# Designing a minibinder against a chemotaxis methylesterase

The target is the chemotaxis response regulator protein-glutamate methylesterase from Chitinibacteraceae, possibly just one domain of it.

Target sequence: MAVNLIEGRTARADDATPEGVVDVMLVEDSALIREALVDACAASGKVAFSAFAATAREAVDILRDRTFPLIIIDLELMEGTGFDVLTFLAQPEQEGRRPVRMVLTNHAFALYEKRARMLGVEYFFDKSLHFDEAVSTLEKEAARLAALGRTTH

Starting binder: MSRLRREIFRLFRELDERFRHYVRSQRKRELVARIRRDFDRFSPEELIEKMTEFIVALRVVGRKRPAVMSEEDRRKIRELAEYAHQLV

Backbone model:
């Protein structure tokens, strides 16, 4: 019995090199919202939340050193705003390494959306009203980025 | 109590009374208890943000366990989310 399991388990070595998991950075100061996003995405297996920041400064510090295929940004943060993060990402020095940018916020006003889109945001969602759409969009974008080989770990 | 705070309190009461049984984690229960205990200490903006956390928690339950949460409850949570959005 053990011999058959060992030989039949060469798929375990293949499991050790899974593809298709996309790194996502989450800029959000609520532990409950972070937990909700992790829980909502767990079943798909397509998304790994590999960096978290609660302030604009912390987020920018991480982004100076690492690249991500996708970032989720709340506009209201413990210190600073999500606009500070979007402004950093819009700098010419970031060209060629920019994540797909999704805003998920309580403050989904038309003026804020206009401003965010002027800074290059691809997706703009209200937390309470559009949570399910945001998760579905995140999973679709993760699949697309994985197909393009943009999984960046 | 101001008119805005009265509206926020009604929203909180409806979320809590109708849907608290879906919220199982200690962290989420502590959020609800803190809103109840300290309601008058929070600004209206702070209250809406905390209630958004509650609404999002409920949406996660509805998404992960559709058999547990009725379609009627999911529709009502969506209606309350729209109401909360309009208060801001």
């Amino acid at each position: 019995m053990a011999v058959n399991l060992i030989e039949g388990r060469t798929a375990r070595a293949d499991d050790a090199t899974p593809e298709g998991v996309v790194d996502v950075m989450l800029v959000e100061d609520s532990a409950l919202i972070r937990e909700a996003l992790v829980d909502a995405c767990a079943a798909s297996g397509k998304v790994a939340f590999s960096a978290f920041a609660a302030t604009a400064r912390e987020a920018v510090d991480i982004l100076r050193d690492r690249t991500f295929p996708l970032i989720i940004i709340d506009l209201e943060l413990m210190e600073g705003t999500g606009f500070d993060v979007l402004t950093f990402l819009a700098q010419p020095e970031q060209e060629g390494r920019r994540p797909v940018r999704m805003v998920l916020t309580n403050h989904a006003f038309a003026l804020y959306e206009k401003r965010a889109r002027m800074l290059g945001v691809e997706y703009f969602f209200d937390k309470s009203l559009h949570f399910d759409e945001a998760v579905s969009t995140l999973e679709k974008e993760a699949a697309r980025l994985a197909a393009l080989g943009r999984t960046t770990h | 109590m101001s008119r805005l705070r009265r509206e926020i309190f009604r929203l909180f009461r409806e979320l809590d009374e109708r849907f608290r049984h879906y919220v199982r984690s200690q962290r989420k229960r502590e959020l609800v208890a803190r809103i109840r205990r300290d309601f008058d200490r929070f600004s209206p903006e702070e209250l809406i943000e905390k209630m958004t956390e509650f609404i999002v928690a409920l949406r996660v339950v509805g998404r992960k366990r559709p058999a547990v949460m009725s379609e009627e409850d999911r529709r009502k949570i969506r209606e309350l989310a729209e109401y909360a959005h309009q208060l801001v």

All structures and binding outcomes here are computed predictions, and none has been measured in an experiment.

1. The first variant changes the binder's Val60 to Arg and His85 to Asp. The pair is predicted to be severely damaging, leaving no reliable bound pose. In the parent, which for now is the starting design, Val60 rests on the target's Ala36 and Phe131, while His85 hydrogen bonds to its Asp126. Arginine may fit that nonpolar patch poorly, and aspartate could repel Asp126, but the effects cannot be separated. The parent stays.

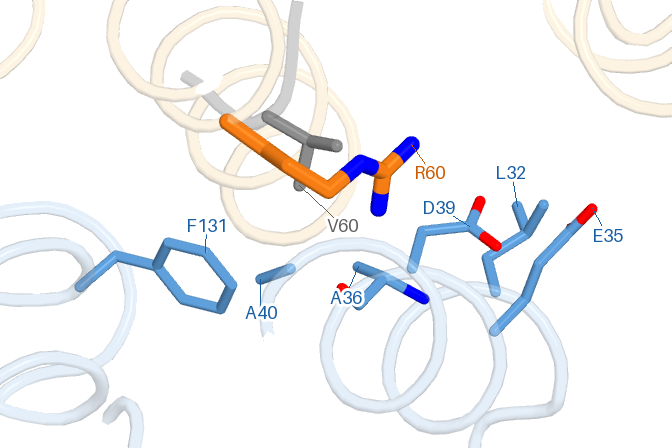
Val60 to Arg, laid onto the parent's pose near the target's Ala36 and Phe131, with the old side chain gray, the new one orange and target residues blue. Throughout, dashed lines are the polar contacts of just the one model drawn; the text follows the consensus of the predictions, so the two can differ.

2. This variant takes Arg27 to Tyr and Glu30 to Arg. Predicted affinity is higher, making it the new parent. Arg27 lay against the target's Leu32 and formed a salt bridge with its Glu35. Tyrosine gives up the bridge but covers both residues and Ala31, while the binder's Ser25 gains a hydrogen bond to Glu35. Position 30 makes no lasting contact either way. The ring's broader packing is a plausible explanation, though neither substitution is tested alone.

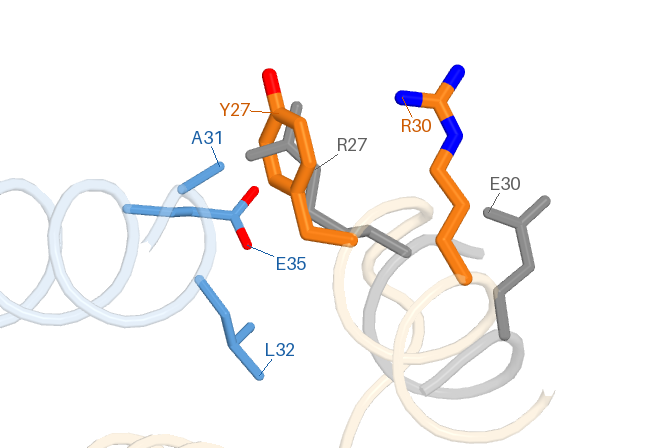
Arg27 to Tyr and Glu30 to Arg, with the target's Ala31, Leu32 and Glu35.

3. Glu49 to Lys is predicted to be tolerated, with little net change. The glutamate touches the target's Asn106 and sits near its like-charged Asp29 and Asp74. Lysine instead forms a salt bridge with Asp29, but the binder's Ser25 and Tyr27 lose touch with the target's Glu35, perhaps cancelling the benefit. Glu49 is kept.

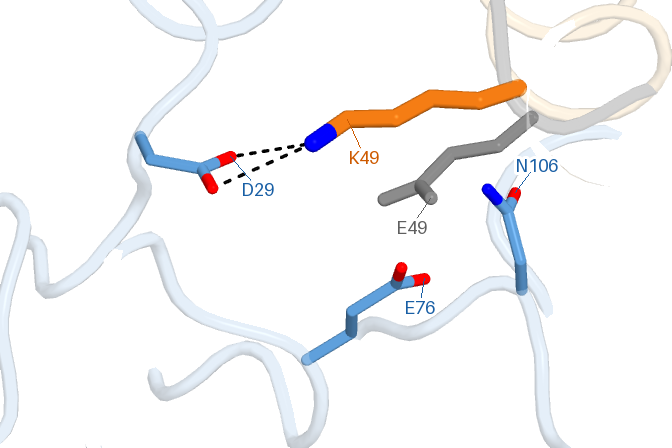
Glu49 to Lys, with the target's Asp29, Glu76 and Asn106.

4. Next come His21 to Gly, Ile48 to Phe and Thr52 to Val. Predicted affinity is much higher, and all three are carried forward. Ile48 had no steady partner, whereas phenylalanine reaches the target's Asn106 and His107. Valine, a nonpolar counterpart of threonine, keeps the packing against the target's Asn106, Lys127 and Ser128. Position 21 stays out of contact. Added packing at position 48 may help, but the credit belongs to the set.

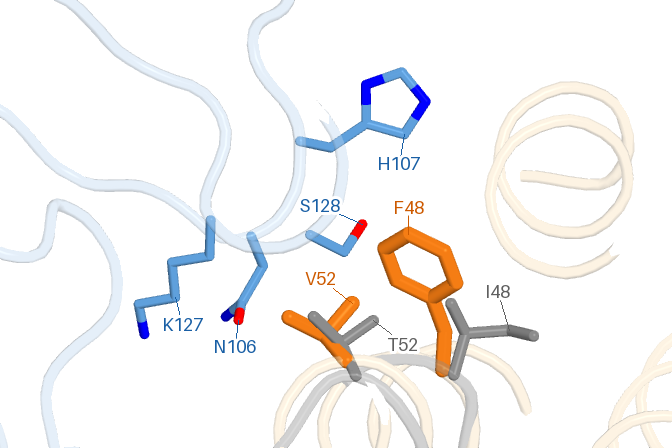
Thr52 to Val and Ile48 to Phe, with the target's Asn106, His107, Lys127 and Ser128.

5. Pro44 to Gly, at the start of the binder's third helix, is predicted to be advantageous and gives the new parent. Neither residue holds a contact with the target. Elsewhere, the binder's Leu31 meets the target's Leu32, Ala81 meets its Ser128, and Arg63 gains a hydrogen bond to its Ser136. The effect appears indirect, perhaps because a more flexible backbone lets the helices settle differently.

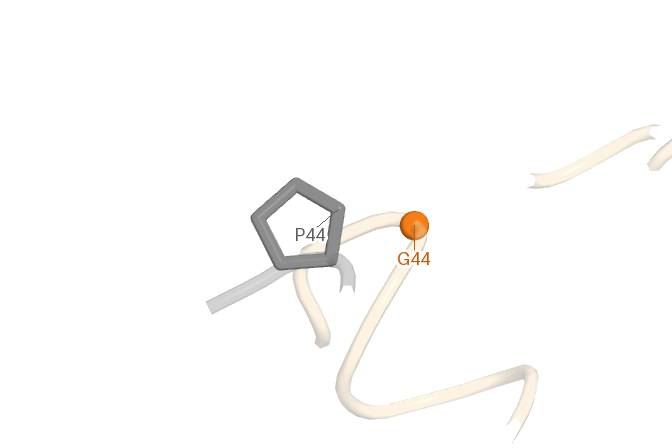
Pro44 to Gly, with no target residue close enough to be drawn.

6. This variant combines Lys28 to Arg, Leu31 to Phe and Ala57 to Asp. Predicted affinity is far lower, with no dependable pose, so none is kept. All three positions border the target's Leu32: Leu31 packs against it, while Lys28 and Ala57 only graze it. A charged aspartate beside a leucine could be costly, as could crowding by phenylalanine.

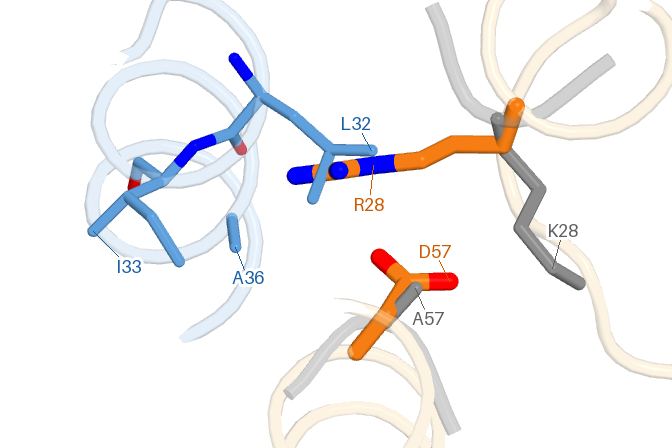
Ala57 to Asp and Lys28 to Arg, laid onto the parent's pose by the target's Leu32, Ile33 and Ala36.

7. Tyr27 to His, Met51 to Leu and Arg59 to Leu are made together. The combination is predicted to be strongly damaging and is dropped. Histidine keeps tyrosine's partners, and position 51 has no steady target contact before or after. Leu59 still touches the target's Phe131 but loses arginine's hydrogen bond to its Ser128 backbone. The binder's Leu31 and Val52 also lose packing. These shifts do not single out a cause.

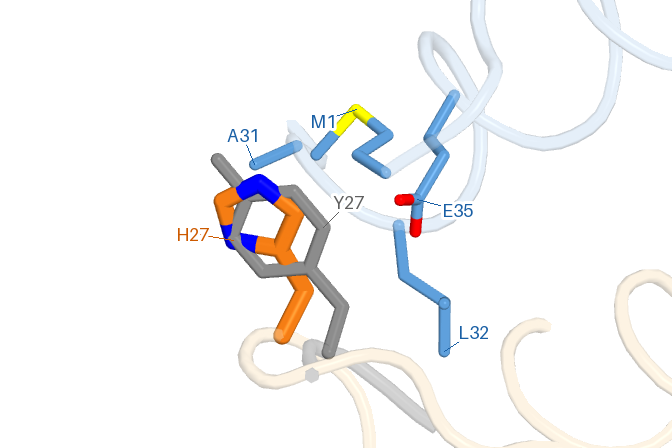
Tyr27 to His, with the target's Ala31, Leu32 and Glu35.

8. Here the substitutions are Tyr27 to Phe, Val56 to Trp and Arg59 to Thr. Predicted affinity falls sharply, no convincing pose emerges, and the parent stands. Val56 normally nestles among the target's Ile33, Lys127 and Phe131, where tryptophan may simply be too large. The loss of Tyr27's hydroxyl or Arg59's long reach could also contribute.

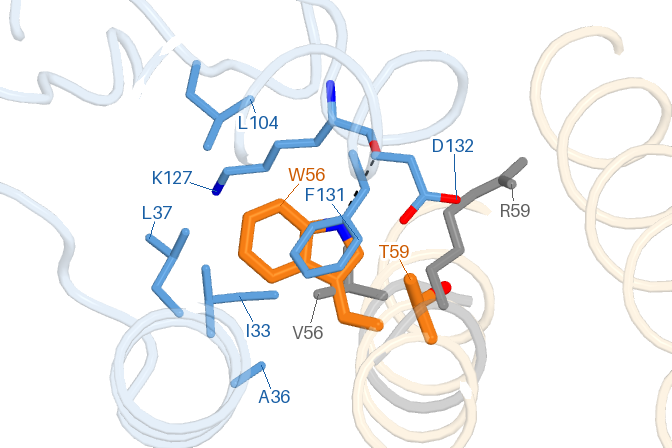
Val56 to Trp and Arg59 to Thr, with target residues including Ile33, Lys127, Phe131 and Asp132.

9. Phe48 to Met is paired with His85 to Ser. This is predicted to be highly damaging, with no trustworthy pose, and both are discarded. In the parent, Phe48 covers the target's Asn106 and His107. His85 hydrogen bonds to the target's Asp126 and Asn106 backbone while leaning on its His107 and Leu129. Serine is probably too short to span these partners, and methionine lacks a flat ring, so either could be responsible.

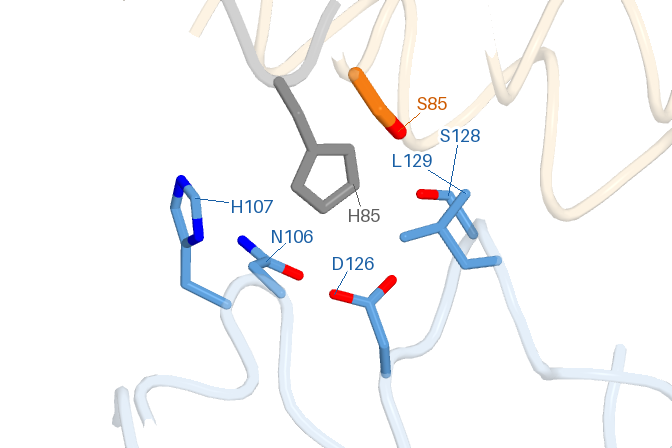
His85 to Ser, laid onto the parent's pose among the target's Asn106, His107, Asp126 and Leu129.

10. The next variant has Val60 to Trp, Arg63 to Tyr and Ala81 to Tyr. Predicted affinity is much lower and the pose becomes uncertain, so the parent remains. Arg63 forms salt bridges with the target's Asp132 and Glu139, which neutral tyrosine cannot replace. Val60 and Ala81 are small residues lying directly against the target, the latter on its Ser128 and Leu129, so large rings may crowd both sites.

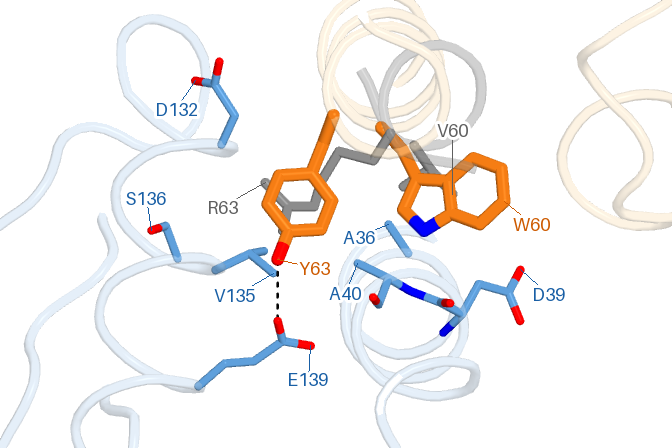
Arg63 to Tyr and Val60 to Trp, with target residues including Ala36, Asp132, Val135 and Glu139.

11. His85 to Leu is made alone. It is predicted to be severely damaging, yields no reliable pose and is not kept. Leucine offers similar bulk, but its side chain cannot hydrogen bond to the target's Asp126 or Asn106 backbone. Together with the aspartate and serine variants, this suggests that the site needs histidine's combination of reach and hydrogen bonding.

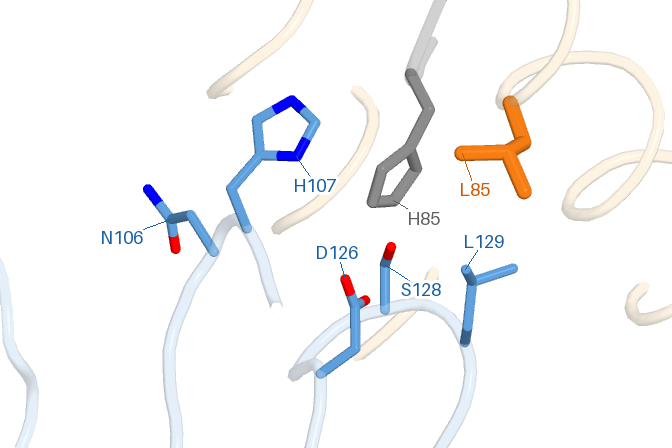
His85 to Leu, laid onto the parent's pose among the target's Asn106, His107, Asp126 and Leu129.

12. Phe48 to His is predicted to be tolerated, with essentially no change. Histidine lies against the target's Asn106 and His107 just as phenylalanine does, suggesting that this polar surface accepts either kind of flat ring. The parent keeps Phe48.

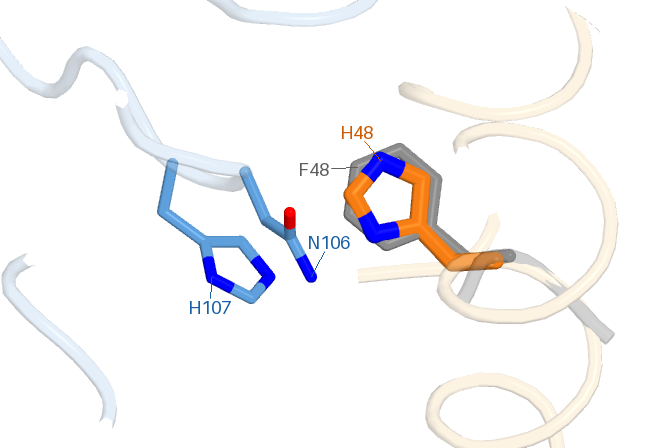
Phe48 to His, with the target's Asn106 and His107.

13. With Tyr27 to Pro, predicted affinity is far lower. Where tyrosine covers the target's Ala31, Leu32 and Glu35, proline only brushes Leu32. The binder's nearby Ser25 and Leu31 lose their contacts too. Proline has little reach and may also distort the binder's second helix. Tyr27 stays.

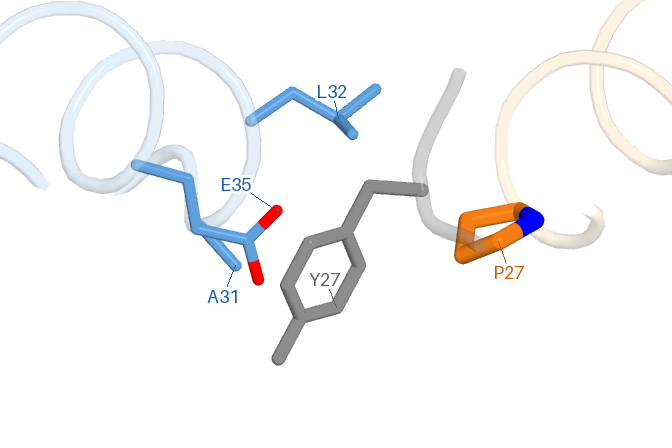
Tyr27 to Pro, with the target's Ala31, Leu32 and Glu35.

14. Arg59 to Leu, now on its own, is predicted to be tolerated, leaving things about level. The hydrogen bond to the target's Ser128 backbone disappears, but packing on its Phe131 survives. That bond therefore looks dispensable, and this substitution alone does not explain variant 7. The parent is unchanged.

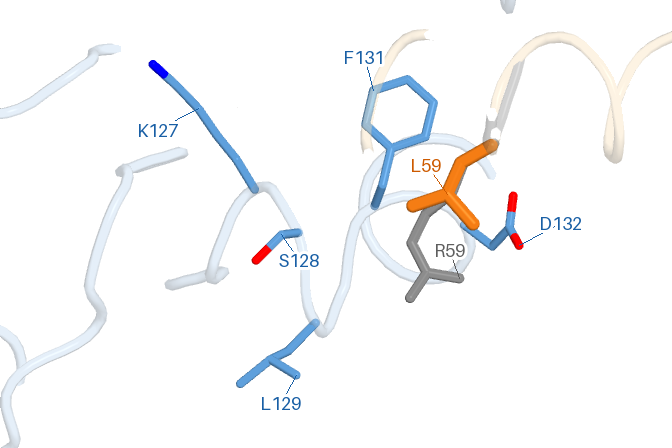
Arg59 to Leu, with target residues including Ser128, Phe131 and Asp132.

15. This variant joins Tyr27 to His, Val52 to Thr and Arg59 to Leu. Predicted affinity is about the same, so the parent is retained. His27 still covers the target's Ala31 and Leu32, Thr52 adds a hydrogen bond to its Asn106, and Leu59 stays on its Phe131. Variant 7 shares His27 and Leu59, which casts suspicion on its Met51 to Leu, although Thr52 could be compensating here.

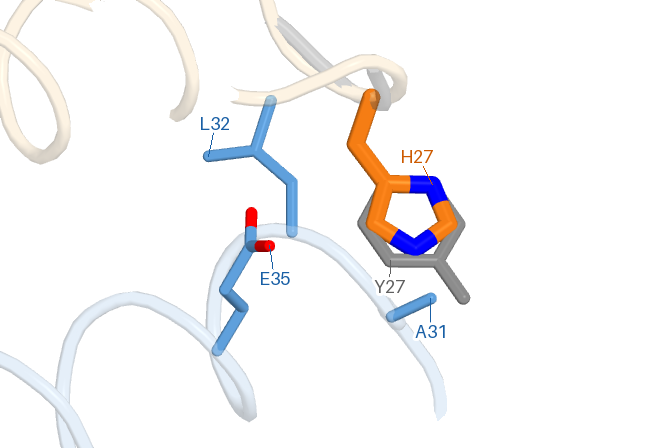
Tyr27 to His, with the target's Ala31, Leu32 and Glu35.

16. Tyr27 to Phe comes with Val52 to Ile. The pair is predicted to be strongly damaging and is set aside. Phe27 keeps the target's Leu32 but loses its Ala31 and Glu35, and the binder's Ser25 no longer bonds to Glu35. Ile52 keeps valine's partners, though its extra carbon may shift the fit. Either the missing hydroxyl or the added bulk could explain the drop.

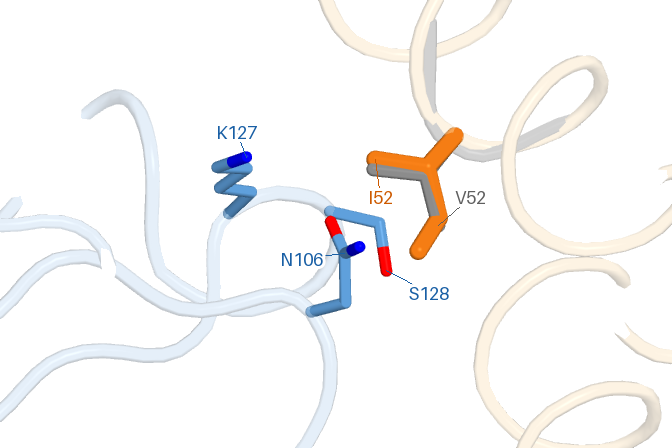
Val52 to Ile, with the target's Asn106, Lys127 and Ser128.

17. Glu49 to Leu is predicted to be tolerated, with no clear gain or loss. Leucine packs against the target's Asn106, which glutamate only skims in this parent, but the binder's Val52 loses its contact with that residue. The exchange appears even, and Glu49 stays.

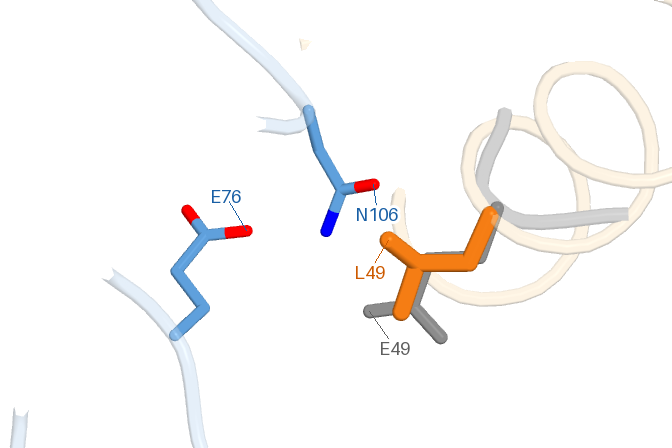
Glu49 to Leu, with the target's Glu76 and Asn106.

The best design overall is variant 5, with much higher predicted affinity than the start and a confidently modelled interface. It carries Gly21, Tyr27, Arg30, Gly44, Phe48 and Val52.

Final binder: MSRLRREIFRLFRELDERFRGYVRSQYKRRLVARIRRDFDRFSGEELFEKMVEFIVALRVVGRKRPAVMSEEDRRKIRELAEYAHQLV

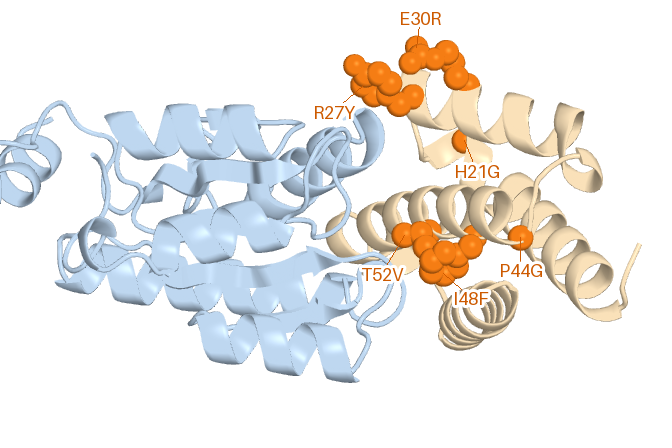
The final complex, with the target pale blue, the binder pale orange and side chains that differ from the start as orange spheres.

For this target, the predictions favor a binder whose third helix lays compact side chains along the surface: Val56 and Val60 against the target's Ile33, Ala36 and Phe131, and valine or possibly threonine at position 52 against its Asn106 and Lys127. Around these, they favor Tyr27 over the target's Leu32 and Glu35, and phenylalanine or histidine at position 48 against its Asn106 and His107. The main polar anchors are the binder's His85, bonded to the target's Asp126 and Asn106 backbone, and Arg63, paired with its Asp132 and Glu139, though only His85 is tested alone. Away from the contact surface, glycine is preferred to proline at binder position 44, while positions 49 and 59 at the interface allow some variety.

The predictions argue most directly against proline at binder position 27 and leucine in place of His85. Less certainly, since these changes come in combinations, they discourage bulkier residues at positions 52, 56, 60 and 81, new charges at 57 and 60, phenylalanine at 27 and leucine at 51.